# Side-chain substitutions in a nanobody against a DUF190 protein

The site considered here, on a DUF190 domain-containing protein from Larsenimonas, places exposed aromatic and aliphatic side chains beside charged ones. A binder must cover the nonpolar surface without stripping water from charges that it cannot pair.

Target sequence: MNGFEVLFMAPEGRRHQGEQVLEKVISLASELGINSYTRRLDTEAQGQNGRTHSAHFFELADRPEEVMFVLDDHHCNELIKVVTAAELPLFCLKRPIEYWQLGATT

Starting nanobody (VHH): QVQLQESGGGTVQPGGSLKLSCSAAPETFSSFSAVGWFRQAPGQEREFVAGINLSRGTTYYADSVKGRFTISRDNAMNAVYLQMNSVKAEDTAVYYCAAMRLDISFGRGVDYIYWGQGTQVTVSS

Structure prediction before any mutation:
Amino acid sequence: MNGFEVLFMAPEGRRHQGEQVLEKVISLASELGINSYTRRLDTEAQGQNGRTHSAHFFELADRPEEVMFVLDDHHCNELIKVVTAAELPLFCLKRPIEYWQLGATT
Amino acid sequence: QVQLQESGGGTVQPGGSLKLSCSAAPETFSSFSAVGWFRQAPGQEREFVAGINLSRGTTYYADSVKGRFTISRDNAMNAVYLQMNSVKAEDTAVYYCAAMRLDISFGRGVDYIYWGQGTQVTVSS
């Protein structure tokens, strides 16, 4: 099947108008009938040389968080449209992909 | 522009207590991932004292202050506090509030640190 991988990224716990940004993305997707996603917390932090006392402060940083969807062309366009209209402070990318289910039964 | 403001500094006797406060304006701490307290004595490097992650509530303390200092936040007051108990002469320093924000640009996370102006704490007998 041909479609898109769509990725939304924000810091863990980021809020906009009292609502968590990535939770809002999931809610908007659900309103479009999109109920399948993958959620991930990244552990990489970009920091200075770690030989200082400030290394402990950087260990307290938020982690980047991602919500990923695999969508056909129509749902991809609709989701990006509604998320864009919500003016959420997040990063978005999309990639054209081929996808299929392995090990599926009849 | 975000500005951090410390308050509550002053002179305290050894064994005494003092409470420092940090506030942010015009933004609240809701856009930040962590807040920390640092201190700098004359002729010394700035050192980490205590910190708190605002999303998870996780705290960390330098060994020199464990059991004596407590970091906390108050969401209603939009403030972060450093409660300093059983203070020692070695605690004399300028205390700085620092706030960290994770920015995600082009799929890459970058931590930015914002600093306050500092408040003097003097432990004198």

Residues are numbered sequentially along each chain, without an antibody numbering scheme. All structures and outcomes reflect a model's predictions, and none is an experimental measurement.

Initially, the nanobody's framework residues F38 and F48 lie against the helical region around target F57, CDR2 meets target E12, L60 and D62, and CDR3 stretches from target F58 to the strand bearing M9, A10 and P11. Each design is made from, and compared with, the best one so far, called the parent. Substitutions always refer to the nanobody.

## Design 1: N53S and F106W

N53 in CDR2 packs on target L60 and hydrogen-bonds to its backbone and to D62, while F106 in CDR3 only grazes target F91. The pair is predicted to improve binding, and this design becomes the parent.

S53 keeps the packing but neither hydrogen bond, and W106 remains peripheral. Elsewhere, nanobody S31 gains a backbone hydrogen bond to target R14, and nanobody R56 bonds to the backbone of target E59. The smaller serine may let neighbouring residues settle, although the two substitutions cannot be separated.

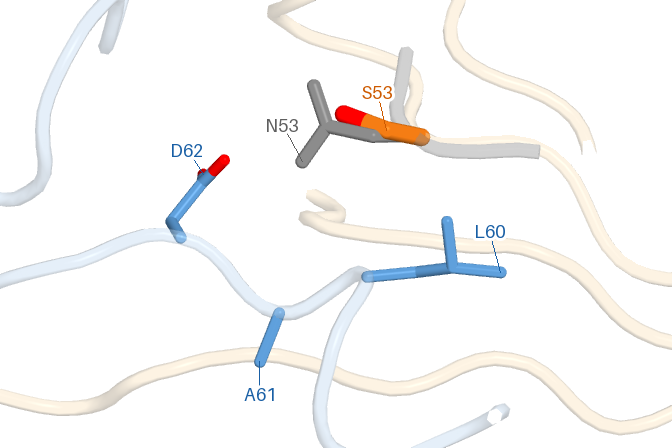
N53S near target L60, A61 and D62, with the old side chain gray, the new one orange and target residues blue. The close-ups each come from a single predicted structure, whose polar contacts are dashed; the text goes by what most predictions agree on, which may be fewer bonds.

## Design 2: S33G and L102W

S33 in CDR1 rests on target A61 and D62. L102 in CDR3 packs among target P11, D62, R63 and P64, with its backbone bonded to R14. Relative to the parent, this design is expected to bind worse.

G33 scarcely reaches the target. W102 touches target P11, A45 and P64 but gives up D62, R63 and R14, and nanobody I104 loses both target prolines. The indole may be too large for the space that leucine fills.

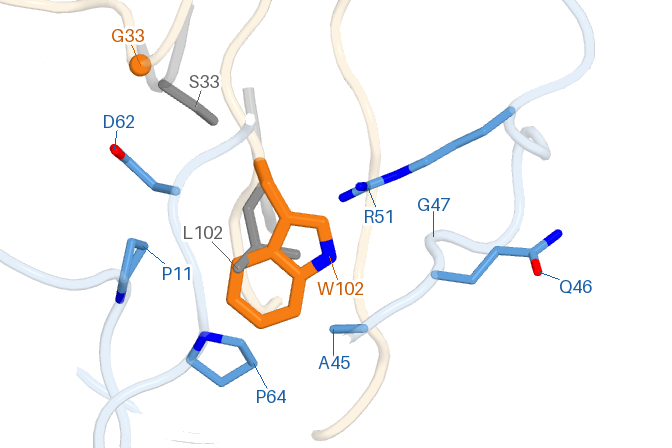
L102W and S33G with target P11, A45, D62 and P64.

## Design 3: A34V and R56F

A34 in CDR1 touches target L60. R56 in CDR2 forms a salt bridge with target E12 and bonds to the backbone of E59, L60 and A61, but lies near the like charge of R63. The model suggests that the interface stays about as strong, so the parent is retained.

V34 extends to target F57 and A61, whereas F56 simply packs on E12. Added nonpolar contact and relief from repulsion may offset the lost polar bonds.

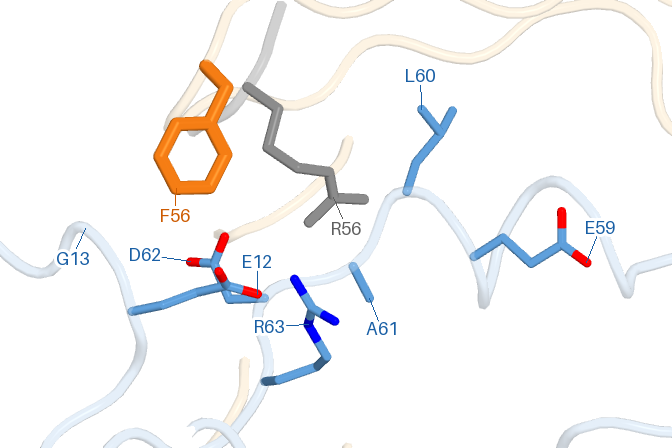
R56F with target E12, E59, L60, A61 and R63.

## Design 4: S31R and G107S

The backbone of S31 in CDR1 bonds to target R14, and G107 in CDR3 lightly brushes target M9 and F91. The variant looks, in the prediction, like a worse binder than the parent.

No reliable pose emerges, so contacts cannot explain the result. An arginine near target R14 could be repelled, or CDR3 may need the flexibility of glycine.

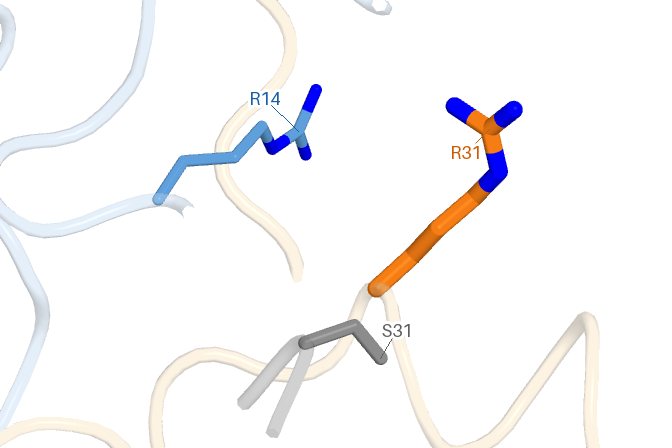
S31R beside target R14.

## Design 5: S33G, D103E and D111Y

S33 lies on target A61 and D62. In CDR3, D103 has no consistent partner and D111 only skims target Q46, G47, N49 and A61. With these substitutions, predicted binding goes up, and all three are carried forward.

E103 forms a salt bridge with target R14, plausibly through its extra methylene. Y111 packs on target Q46, F58 and A61 and bonds to the backbone of D62, a use of both ring and hydroxyl. G33 makes little contact, but nanobody S53 now bonds to the backbone of target L60. Since S33G is tolerated here, L102W becomes the likelier liability in design 2.

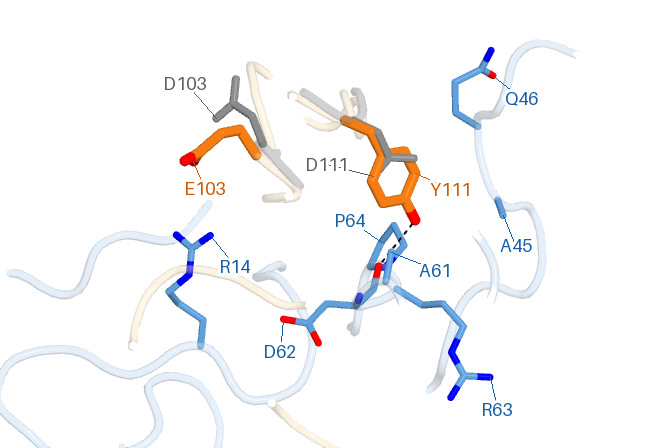
D111Y and D103E with target R14, Q46, A61 and D62.

## Design 6: G33K and G36F

Both CDR1 glycines are barely in contact, G33 with target L60 and D62, and G36 with target F57. Replacing them is predicted to impair binding severely.

The model cannot place this nanobody with confidence. Slight contact need not mean free space, and either large side chain might crowd the interface.

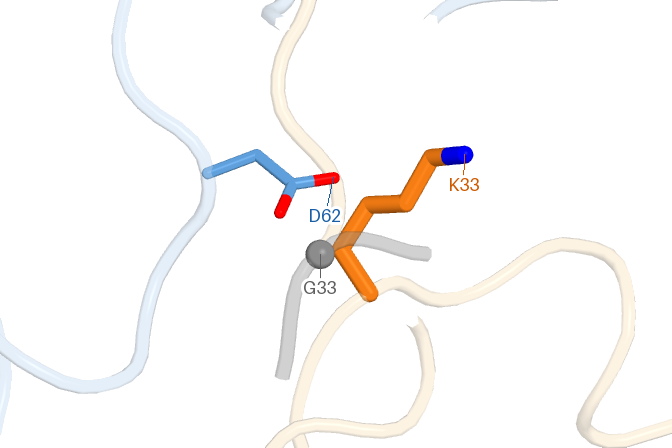
G33K beside target D62.

## Design 7: G33N and V35E

G33 sits at the edge of target L60 and D62, and its CDR1 neighbour V35 hardly touches target F57. Compared with the parent, the design is computed to bind worse.

N33 packs on and hydrogen-bonds to target D62, E35 finds no new partner, and nanobody R56 loses its bond to target A61. If position 35 faces inward, as is usual in this fold, burying a carboxylate could outweigh the new hydrogen bond.

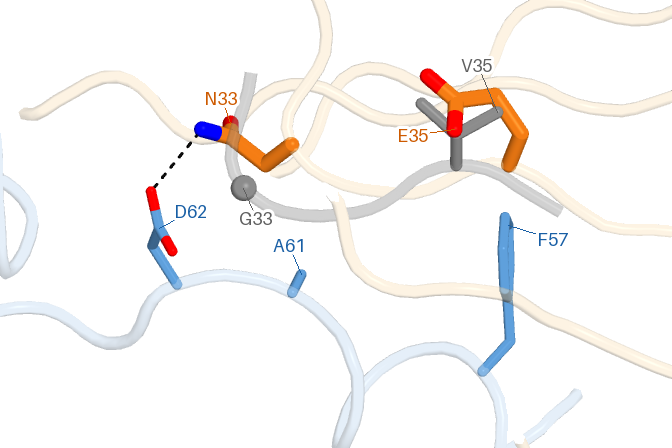
G33N and V35E with target F57, A61 and D62.

## Design 8: L102W, W106L and G107D

L102 contacts target P11, R14 and D62 through P64, while W106 grazes target F91 and G107 grazes M9 and F91. According to the model, these CDR3 substitutions weaken the interface.

The pose shifts. W102 lies on target M9 through P11 and on P64, again abandoning D62, R63 and R14, and nanobody R56 trades its salt bridge with target E12 for one with D62. L106 and D107 contribute little contact. The result again suggests that tryptophan fits poorly at 102, though a charge beside nonpolar target M9 and L93 may also cost something.

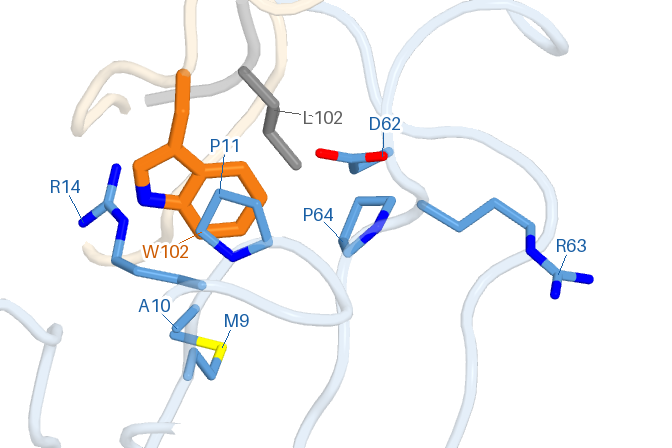
L102W with target M9, A10, P11, R14 and D62 through P64.

## Design 9: M100Y and G109P

In CDR3, M100 packs on target F57, F58 and A61, and G109 makes no lasting contact. This variant appears in the model to be a better binder, and it becomes the parent.

Y100 preserves the methionine's contacts and adds a hydrogen bond to the backbone of target G50, while P109 packs on target A45. An aromatic ring should suit the paired phenylalanines, and proline may stiffen the loop in a useful shape. Either could account for the gain.

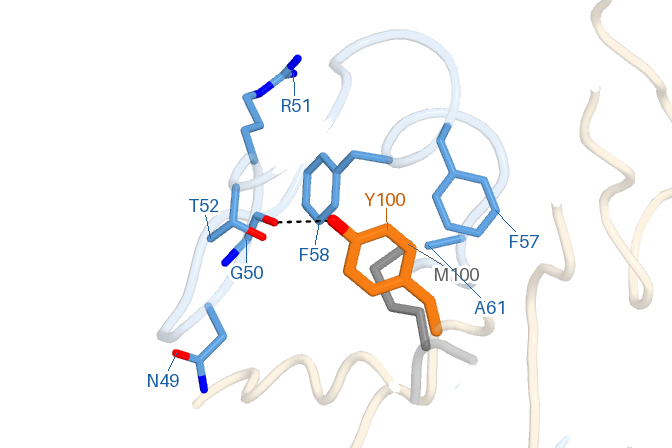
M100Y with target G50, F57, F58 and A61.

## Design 10: S55A and I104M

S55 in CDR2 touches target E12 and hydrogen-bonds to D62. I104 in CDR3 covers target M9, A10, P11, P64 and F91. When both are replaced, computed binding goes down.

A55 has no hydroxyl to offer target D62, and M104 loses target M9 and F91. Branched isoleucine probably fills this nonpolar patch better than flexible methionine, though the lost hydrogen bond could matter as much.

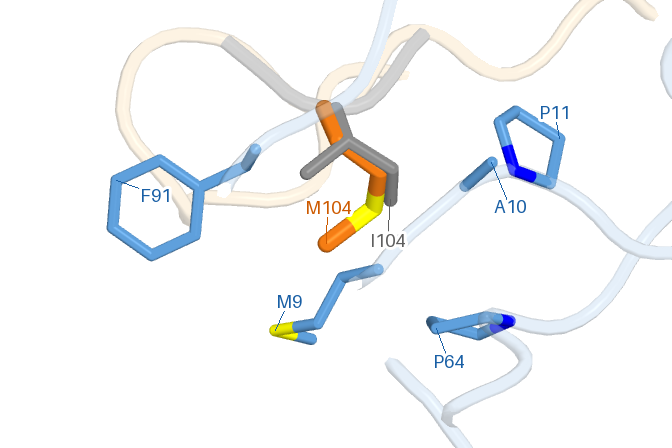
I104M with target M9, A10, P11, P64 and F91.

## Design 11: A34V, W106L and Y111R

A34 now packs on target F57, L60 and A61, and W106 borders target F91. Y111 lies on target F58 and A61, bonding to the backbones of Q48 and D62. The combination is expected to impair binding greatly.

No dependable complex is obtained. A34V and W106L each appeared earlier in designs that kept a pose, so suspicion falls on Y111R, which exchanges a well-packed ring for a charge. This remains an inference.

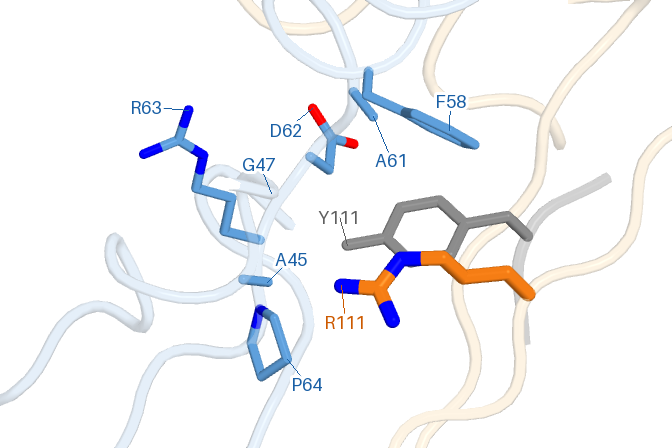
Y111R with target F58, A61, D62 and R63.

## Design 12: G33F and I52S

G33 skirts target L60, A61 and D62, and I52 in CDR2 barely reaches target L60. Relative to the parent, predicted binding is far worse.

F33 packs on those same target residues, but nanobody A34 loses target F57 and A61, and framework F38 also loses F57. The ring may wedge the surfaces apart, while serine at 52 may remove internal support for CDR2.

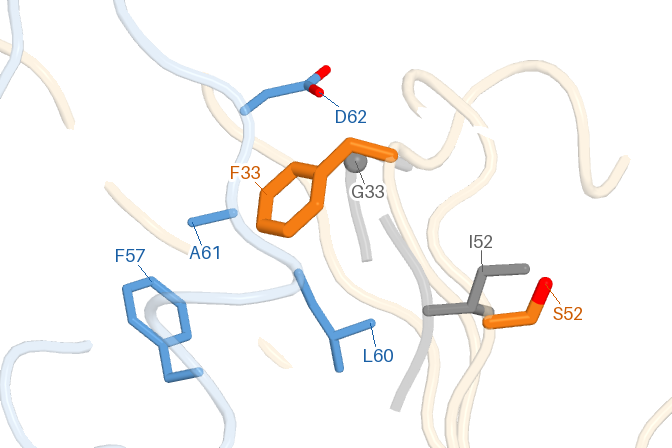
G33F and I52S with target F57, L60, A61 and D62.

## Design 13: S55I, Y60H and I104F

S55 bonds to target D62, Y60 in CDR2 packs on and bonds to target H56, and I104 covers the patch around target P11. The model indicates that these substitutions weaken the interface.

I55 touches target E12 and G13 but cannot bond to D62. H60 bonds to the backbone of target H56 and packs on E59 and L60 instead. F104 keeps the isoleucine's partners, so the visible losses point more toward CDR2.

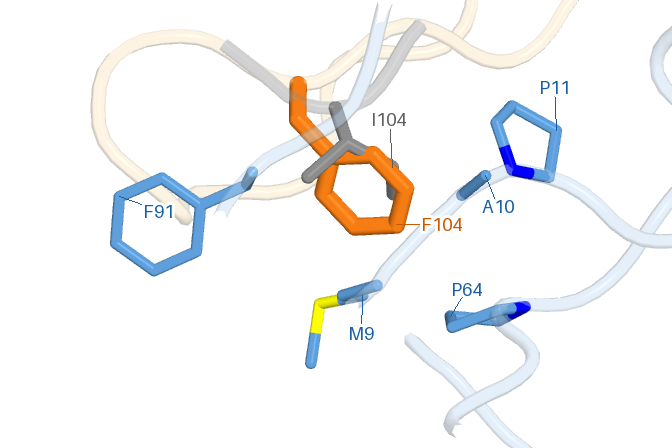
I104F with target M9, A10, P11, P64 and F91.

## Design 14: Y60H and G107W

Y60 lies against target H56, and G107 is just within reach of target M9 and F91. The modelled variant looks like a much worse binder than the parent.

H60 rearranges as before. W107 packs on target M9, F91 and L93, but nanobody I104 loses F91 and Y100 loses its bond to target G50. The indole may displace CDR3, although serine and aspartate at 107 also accompanied declines, so the loop may need glycine itself.

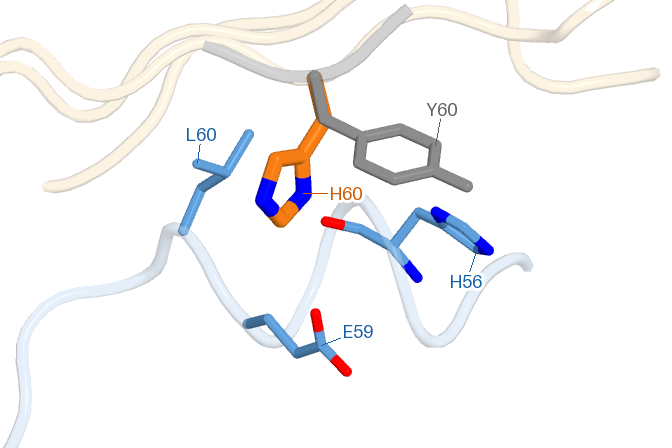
Y60H with target H56, E59 and L60.

## Design 15: S55L and Y60F

S55 and Y60 hydrogen-bond to target D62 and H56, respectively. If both are substituted, binding is predicted to fall.

L55 packs on target E12 and D62, and F60 on target H56 and L60, but both hydrogen bonds vanish, as does that of nanobody Y100 to target G50. Nonpolar contact seems a poor replacement for hydroxyls beside these polar side chains.

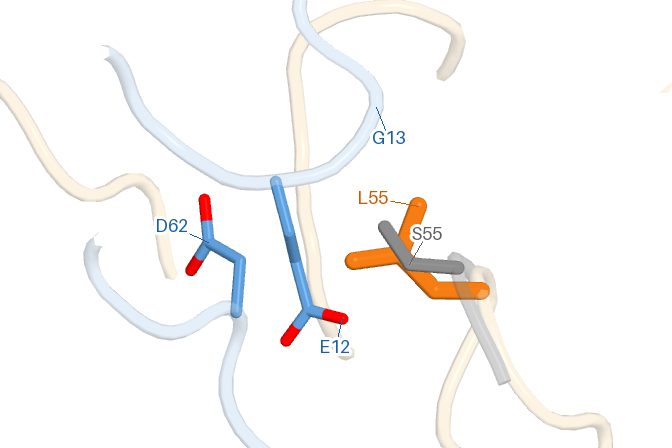
S55L with target E12, G13 and D62.

## Design 16: S53W and Y60Q

S53 packs on target L60 and bonds to its backbone, while Y60 engages target H56. These CDR2 substitutions are predicted to impair binding sharply.

W53 retains only the packing, Q60 has no stable contact, and nanobody A34 loses target F57 and A61. Nanobody R101 also approaches the like charge of target R14. Excess bulk at 53 and the missing ring at 60 may together unseat the nanobody.

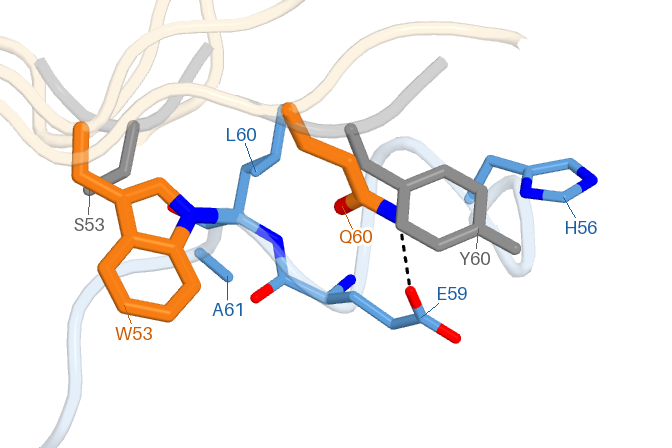
S53W and Y60Q with target H56, E59, L60 and A61.

## Design 17: G33E, S53E and A98V

G33 borders target L60 through D62, S53 holds target L60, and A98 in CDR3 packs on target F57. Against the parent, this design is expected to bind far worse.

No convincing pose is found. The new carboxylates would lie near target D62, making repulsion plausible, and valine could crowd target F57.

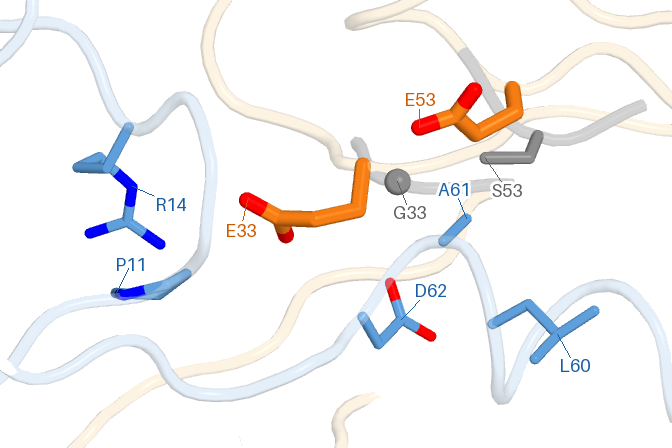
G33E and S53E with target R14, L60, A61 and D62.

## The resulting nanobody

Design 9 is the best overall, carrying S33G, N53S, M100Y, D103E, F106W, G109P and D111Y. It is predicted to bind far better than the starting nanobody, with moderate confidence in the modelled interface.

Final sequence: QVQLQESGGGTVQPGGSLKLSCSAAPETFSSFGAVGWFRQAPGQEREFVAGISLSRGTTYYADSVKGRFTISRDNAMNAVYLQMNSVKAEDTAVYYCAAYRLEISWGRPVYYIYWGQGTQVTVSS

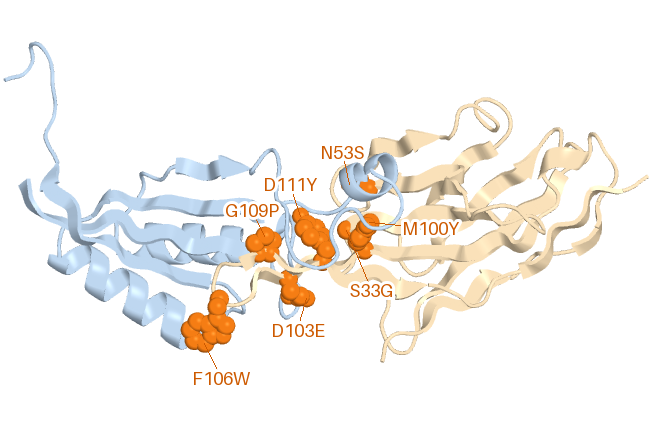
The final complex, with the target pale blue, the nanobody pale orange and side chains that differ from the start as orange spheres.

## What the target asks of a binder

The predictions favor aromatic and small nonpolar side chains around target F57, F58, L60 and A61, supplied by nanobody F38, F48, Y100, Y111, A34 and A98. On the patch around target P11 and P64, they favor medium-sized aliphatic residues, nanobody L102 and I104.

Polar groups are favored where they have a partner: nanobody E103 with target R14, S55 with target D62, Y60 with target H56, and S53, Y100 and Y111 with the target backbone. Nanobody R56 pairs with target E12 but appears replaceable, at least alongside A34V.

The predictions argue against bulk or charge at nanobody positions 33 and 53, tryptophan at 102, replacement of G107, and loss of the hydroxyls at 55 and 60. Because every design combines substitutions, these preferences are inferred from patterns. Across them, new contacts tend to help when the existing hydrogen bonds and the fit around target F57 are largely preserved.